# Side chains at the surface of a TrkA family protein

An arginine stands out at this site on a bacterial TrkA family potassium uptake protein: it sits in a helix, while the rest of the site is built from strands and loops. The binder is a 93-residue minibinder. Every structure and binding outcome here is computed, not measured.

Target sequence: MKTIAVIGISGFGMHLCKFLSKQGVQVLAMDINEERVDLVKPYVHRAVICDATRRMSLVDHELELFDGVVVSLGERIDTSVLVTLYLKQLGVKMIVAKATSPDHEEILMNIGATRVVSPEKEMARTLAHQLGSRNLLQYVQLDAEYSVIELPPPAAWLGKSMGEIQVRRSWSVQVLLIHHHTDPGKTIIPDGDHRFTTDDRLVVIGREPALNRLKAAT

Starting binder: SNPNDIRVVVEKLTSNQFFLTMEAMNYAAPFAGLDLDAGLLGIKDGKFSLEIILRDRKLSAKQLKQLVENVLDMLGIDLDDVIITVTGDDDDQ

Predicted complex (target, then binder):
């Protein structure tokens, strides 16, 4: 059974608590505001009113025994940083922290956050790619460097095999999966002999510059 | 566990490798219509274990392993630095 604590229960934190609980995760929700705690209480295993800037509050709830802790306190950068530092000092194995600016992100990473997320920036980037791209079927950014996209093959690839194109070496992308628009349910992992057709839909992972080159060639 | 499920476990990932691989699998699979979940299995000695479960059998165990290896390779993860275990499809030719 996975156990996750979420500190800060407004916006991102509230949705995270609900989604984790639906997946069967045992969630401890923590917030200093009683009304937010009352709102989340029906959805989680436990909800407590707590001032997380007090180190003993973190110790008293045994957060170092949890599988992970999420810090969703981005409106108060000082509070976010202090709580993240305390969790690191307590030996919490996985610390996921929300950041609201590049400097905030850099600070959180430097003091020991395992992962830093910037939900508004990440969603804005995804939406901008969806609204501004031609021929791109789907797009998601994984981090600052890598993304996964779905697109039809570039015109220059049609009739050629993956081996003839040297997709990995010459284009620096990985075609993970191919499915066909006209034949749902057929999904393959391509090999060097696969020849691209207009029916192919490619699922591709790569770094942003390589994916931008691929998109421009489509 | 469901006997129709195919499972791949990747052990000894760093935290960054774990999150990137997990997200790559969870986003790429739905783009191609696969019923797949990737998630945290555990953390041991500061290393993360990723569990990948394919529920719809649209790929064989060998194919799922190859998909996972292709993701790890693109992300710059040396396959010699991790442990990959596959279960669930004993009849895959």

Each step makes one or more replacements in the running best, initially the starting binder, and is compared with it.

## 1. M74F

Problem: What does M74F, in binder helix 2, do to the interface?

Solution: The modelled interface deteriorates sharply. M74 lies against target R168, V173, Q174, I205 and G206. The ring reaches target Y146 but leaves R168, and binder N70 and L75 lose hold of target Q174 and I205. In this setting, the rigid ring may fit less easily than flexible methionine. The starting binder stays.

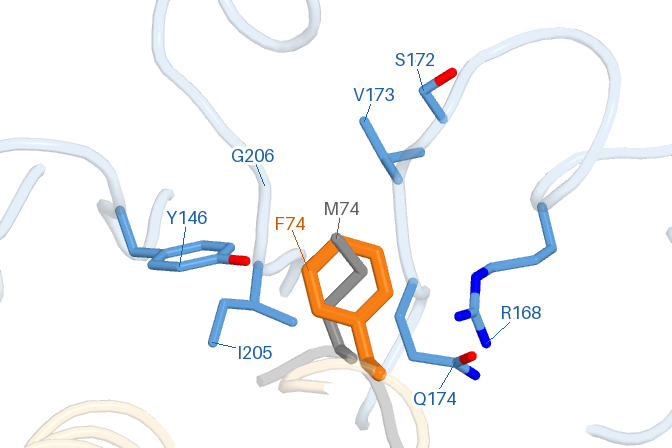
M74F near target Y146, R168 and I205, with the old side chain gray, the new one orange and target residues blue. The close-ups each come from a single predicted structure, whose polar contacts are dashed; the text follows the consensus of the predictions, so the two can differ.

## 2. A32L

Problem: How does the design respond to A32L in helix 1?

Solution: Predicted affinity is far lower. A32 nestles against target L177 and H179, and its backbone hydrogen-bonds to target T187. The variant cannot be placed reliably, perhaps because leucine needs more room than the spot offers. A32 is retained.

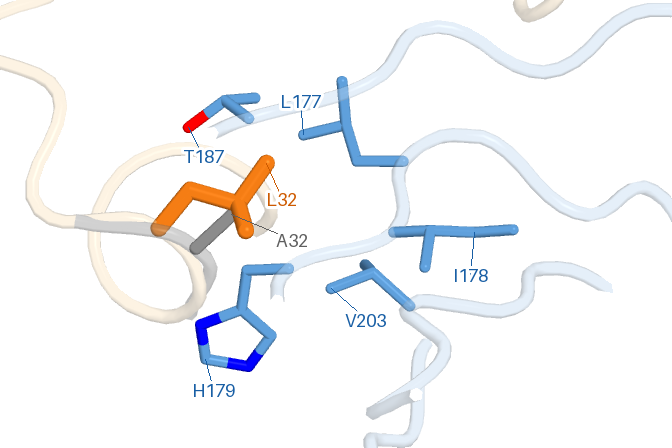
A32L beside target L177, H179 and T187.

## 3. F19L

Problem: What follows from F19L, in helix 1?

Solution: The variant is predicted to bind much more weakly. F19 rests on target M94 and R115, and with leucine no dependable binding arrangement emerges. A broad ring may cover these long side chains better than a branched one. F19 stays.

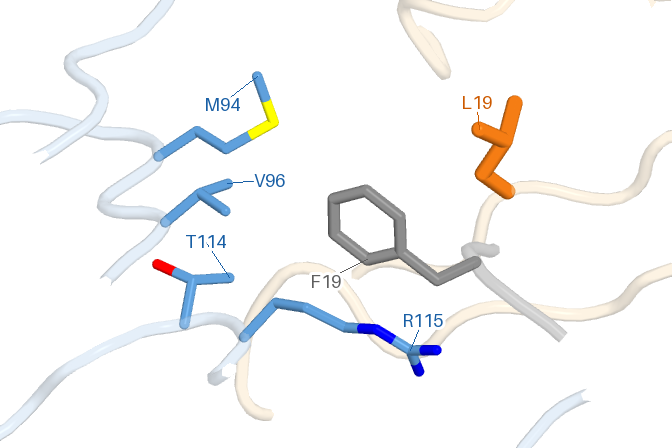
F19L near target M94 and R115, with the variant laid onto the earlier design's pose.

## 4. L20H

Problem: How does L20H, in helix 1, compare with the running best?

Solution: The modelled interaction gets much weaker. L20 touches target L142 and D143, whereas the histidine variant has no well-defined position. A polar ring is plausibly a poor partner for the target's leucine. The replacement is dropped.

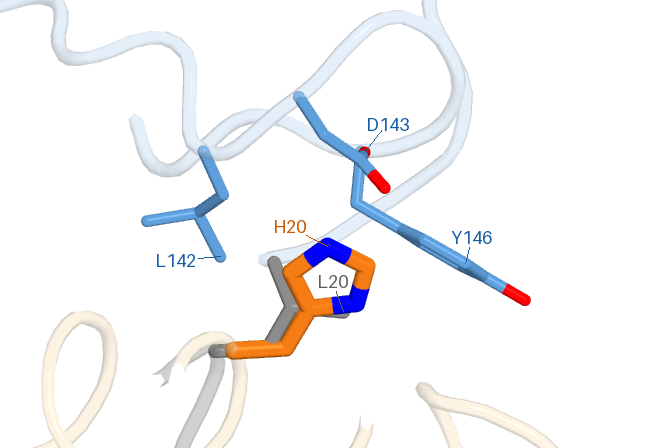
L20H beside target L142, D143 and Y146.

## 5. A24M

Problem: What happens with A24M, also in helix 1?

Solution: Predicted affinity is much lower. A24 only grazes target L142, V148 and I205, which might suggest a nonpolar gap to fill. Yet methionine leaves the complex uncertain, so the gap may be too shallow for it. Alanine remains.

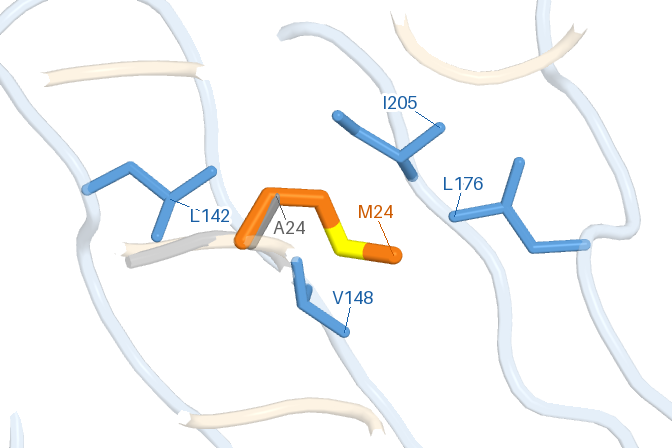
A24M among target L142, V148 and I205.

## 6. Y27M, F31L and L41V

Problem: How do Y27M and F31L in helix 1 fare with L41V in strand 2?

Solution: Together they make the modelled interface deteriorate greatly. M27 keeps tyrosine's contact with target V140 but loses L142. L31 still meets target Q138 and V203, but gives up V140, V148, I149 and E150. V41 loses a faint contact with target K2. Reduced coverage at binder position 31 is a plausible cause, though no replacement is isolated. None is kept.

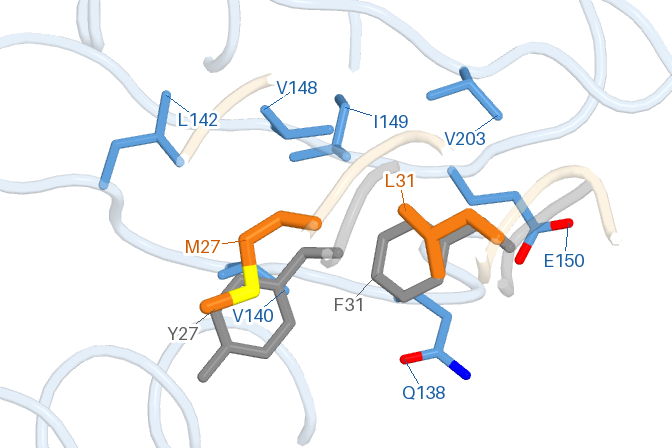
F31L and Y27M near target Q138, V140, L142, V148 and V203.

## 7. L67Y

Problem: What is the effect of L67Y in helix 2?

Solution: The design is predicted to bind more weakly. Like leucine, tyrosine touches target L176 and L177, and it adds I189. Extra contact is evidently no guarantee: a large ring with a hydroxyl may suit this aliphatic patch less well. L67 stays.

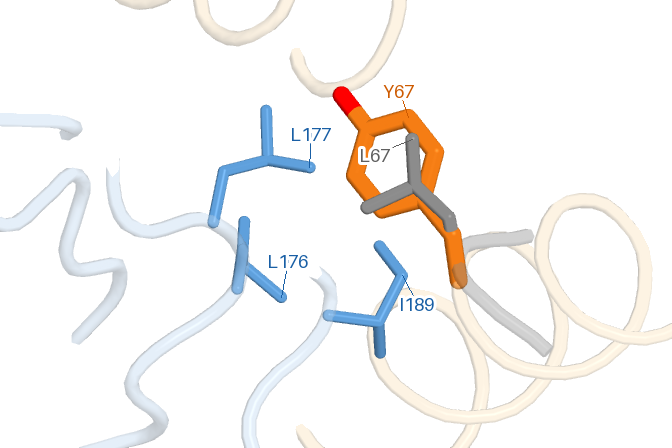
L67Y against target L176, L177 and I189.

## 8. A32V

Problem: What does A32V do in helix 1?

Solution: The modelled interaction gets far weaker. Valine touches target L177, H179 and T187, but the backbone hydrogen bond to T187 disappears. As with leucine, added bulk may disturb a close approach, and valine is also a poorer helix former than alanine. It is discarded.

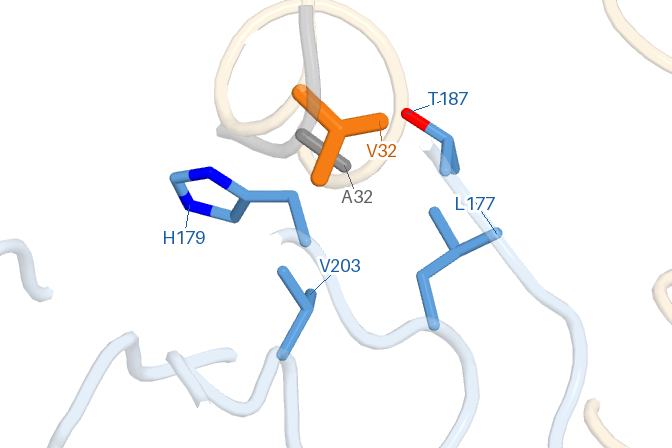
A32V beside target L177, H179 and T187.

## 9. M74R

Problem: How does M74R, in helix 2, affect the design?

Solution: Predicted affinity is far lower, and the binder cannot be positioned with confidence. Arginine would bring positive charge next to target R168 and the nonpolar V173 and I205, probably an unfavorable exchange for neutral methionine. The running best is unchanged.

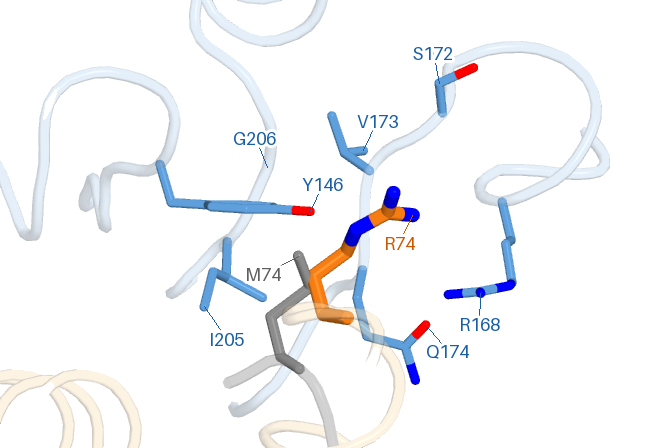
M74R near target R168, V173 and I205.

## 10. L20N

Problem: What comes of L20N in helix 1?

Solution: The modelled interface deteriorates severely. Leucine's contacts with target L142 and D143 give way to an uncertain complex. Asparagine and histidine are both polar, which suggests that this position needs nonpolar surface. L20 is kept.

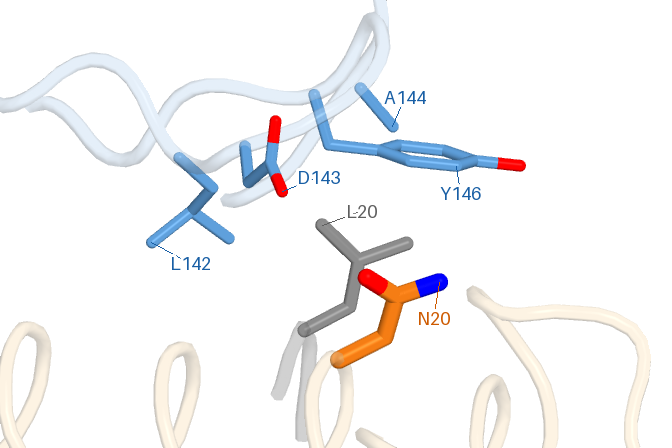
L20N beside target L142, D143 and Y146.

## 11. Y27V, Q63D and M74F

Problem: What results from combining Y27V in helix 1 with Q63D and M74F in helix 2?

Solution: The modelled interface improves. V27 keeps target V140 and L142 and adds V148, while D63 stays against target I189. F74 retains all of methionine's partners, this time including R168, and adds target Y146 and S172. Binder L20 also reaches target Y146.

M74F alone was strongly unfavorable in step 1, so its effect appears to depend on its companions. The smaller V27 may let the helices settle differently, but credit cannot be assigned. All three replacements enter the running best.

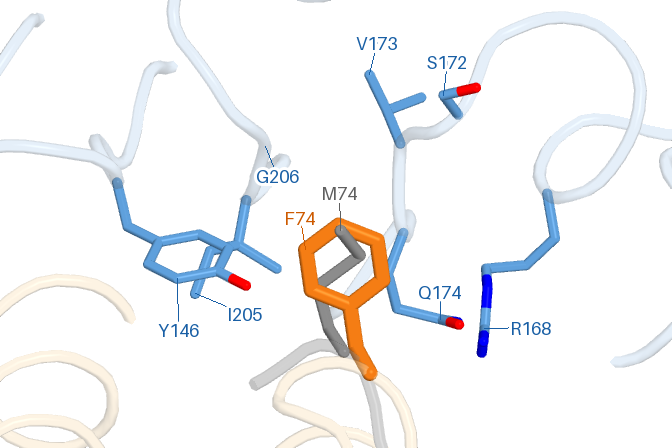
M74F among target Y146, R168, S172, V173 and I205.

## 12. A28W, F31Y and L75V

Problem: How do A28W and F31Y in helix 1 work with L75V in helix 2?

Solution: This variant is predicted to bind far more weakly, and it has no trustworthy placement. A28 only brushes target V148, L176, L177 and V203, so tryptophan may crowd that surface. Y31 adds a hydroxyl at a largely nonpolar patch, and V75 shortens a side chain that meets target Y146. Any of them could contribute, and all are dropped.

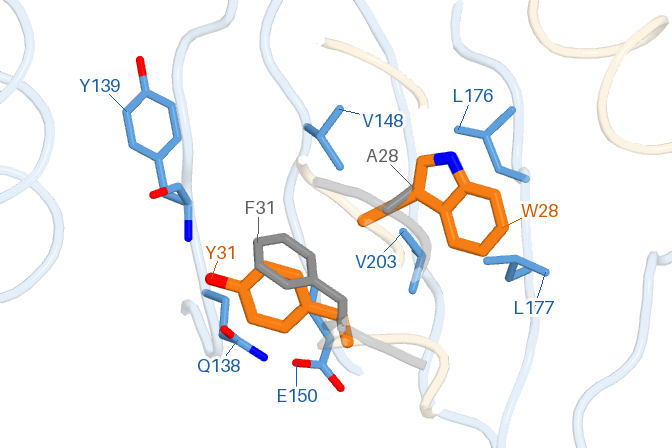
F31Y and A28W near target V148, E150, L176 and V203, with the variant laid onto the earlier design's pose.

## 13. E23D, L67I and F74Y

Problem: What do E23D in helix 1 and L67I and F74Y in helix 2 do together?

Solution: Predicted affinity is about the same. D23 preserves the salt bridge to target R115 and adds contact with L142. Y74 keeps the ring's partners and hydrogen-bonds to the backbone of target S172. I67 holds target L177 but loses L176 and I189. Gains and losses may cancel, and the running best stands.

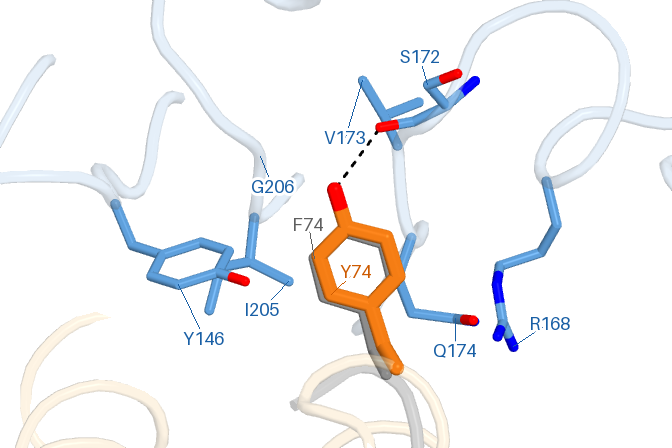
F74Y near target Y146, R168 and S172.

## 14. V27W, D63F and F74E

Problem: How does the binder fare with V27W in helix 1 plus D63F and F74E in helix 2?

Solution: The modelled interaction gets much weaker, leaving no reliable view of the complex. W27 adds bulk where valine meets target V140, L142 and V148, and F63 does so beside target I189. E74 could pair with target R168, but puts charge near V173 and I205. Crowding and buried charge are both possible causes. Nothing carries forward.

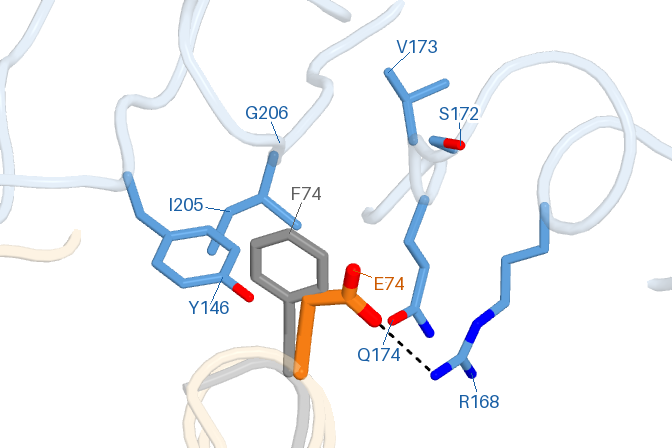
F74E near target R168, V173 and I205.

## 15. M22R

Problem: What does M22R, in helix 1, change?

Solution: Predicted affinity is higher. Neither side chain touches the target consistently, and binder L40 and F48 lose contact with target M94, so the contacts do not explain the gain. Arginine may simply suit an exposed helix position. R22 joins the running best.

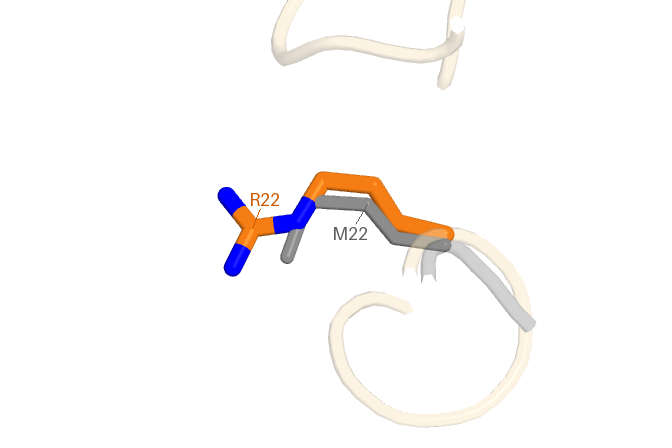
M22R, with no target residue close enough to be drawn.

## 16. P30K

Problem: What happens when helix 1 receives P30K?

Solution: The binder is predicted to bind more tightly. Neither residue makes a lasting target contact, and the backbone hydrogen bond from binder A32 to target T187 is lost. Proline interrupts helical hydrogen bonding, so lysine may steady the helix just before binder F31. K30 is carried forward.

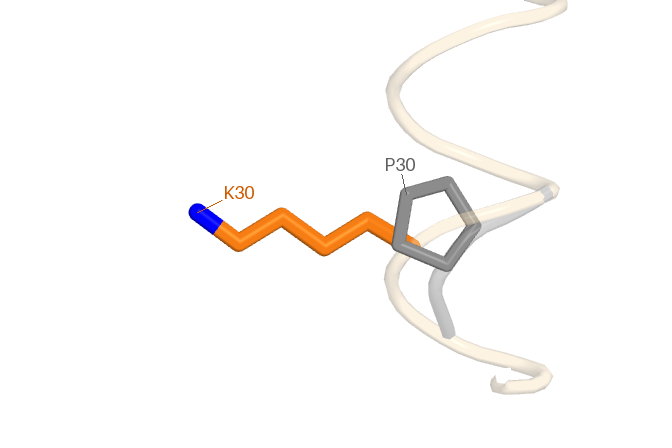
P30K, with no target residue close enough to be drawn.

## 17. A32F

Problem: How does A32F, in helix 1, fare in the current design?

Solution: The modelled interface deteriorates greatly. A32 now only skims target L177, H179 and T187, whereas phenylalanine presses against target E150, L177, I178, H179 and V203. Leucine, valine and phenylalanine all fare badly here, suggesting that bulk disturbs the fit even when it adds contacts. Alanine stays.

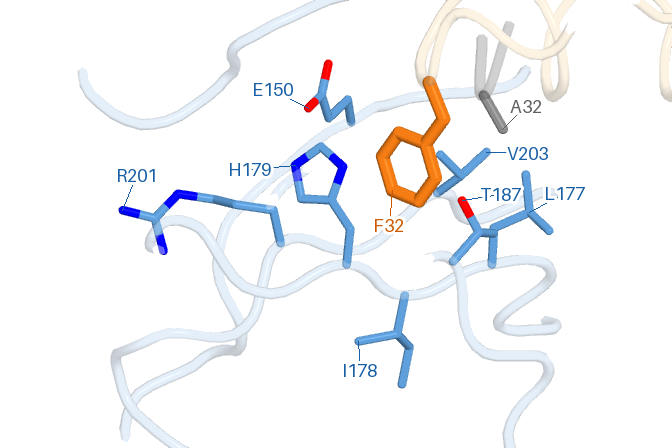
A32F among target E150, L177, H179 and V203.

## 18. F31L, L34A and N70S

Problem: What follows from F31L in helix 1, L34A in a loop and N70S in helix 2?

Solution: Predicted affinity is much lower. L31 keeps only target Q138 and V203 from phenylalanine's broad footprint. A34 lets go of target T187, and S70 merely grazes target Q174, where asparagine sat closely. Each replacement removes surface, so the loss may be shared. None is adopted.

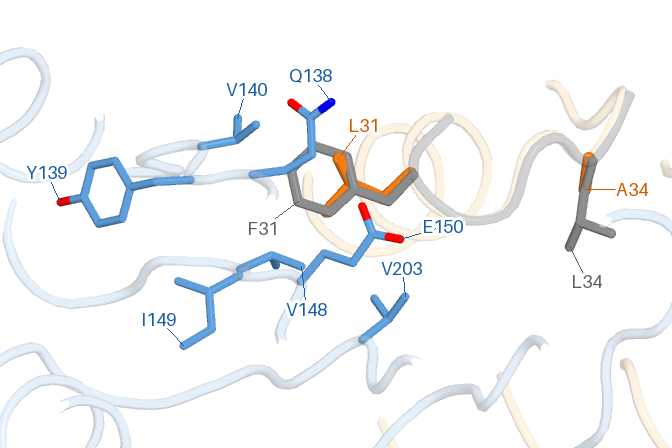
F31L and L34A, with target Q138, V140, V148, E150 and V203.

## The resulting design

The overall best comes from step 16 and carries M22R, Y27V, P30K, Q63D and M74F. Its predicted affinity is far higher than the starting binder's, and its interface is modelled with confidence.

Final binder: SNPNDIRVVVEKLTSNQFFLTREAMNVAAKFAGLDLDAGLLGIKDGKFSLEIILRDRKLSAKDLKQLVENVLDFLGIDLDDVIITVTGDDDDQ

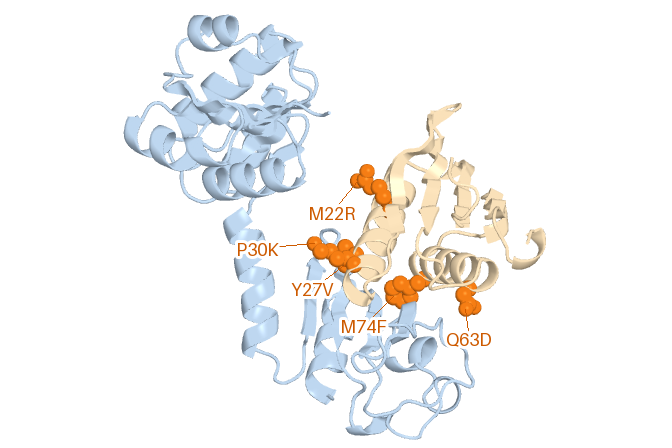
The whole final complex, with the target pale blue, the binder pale orange and side chains that differ from the start as orange spheres.

## What this target wants

The predictions favor a mainly nonpolar face across two binder helices. In helix 1, F31 spreads over the target strands around V140, V148 and V203, although it was never replaced alone. Beside it, compact V27 meets target V140, L142 and V148, and L20 supplies nonpolar surface near target D143 and Y146.

In helix 2, L67 and V71 cover the patch around target L176, and D73 forms a salt bridge with target R168. Binder position 74 accommodates an aromatic ring between target Y146, R168 and I205, but was favored only in combination with Y27V and Q63D.

Away from the target, the predictions favor the charged, helix-friendly R22 and K30. They also favor keeping F19, though it is not among the final contacts. They argue against polar residues at binder position 20, charge at 74, tyrosine at 67 and added bulk at 24 or 32, where alanine is preferred despite touching so little.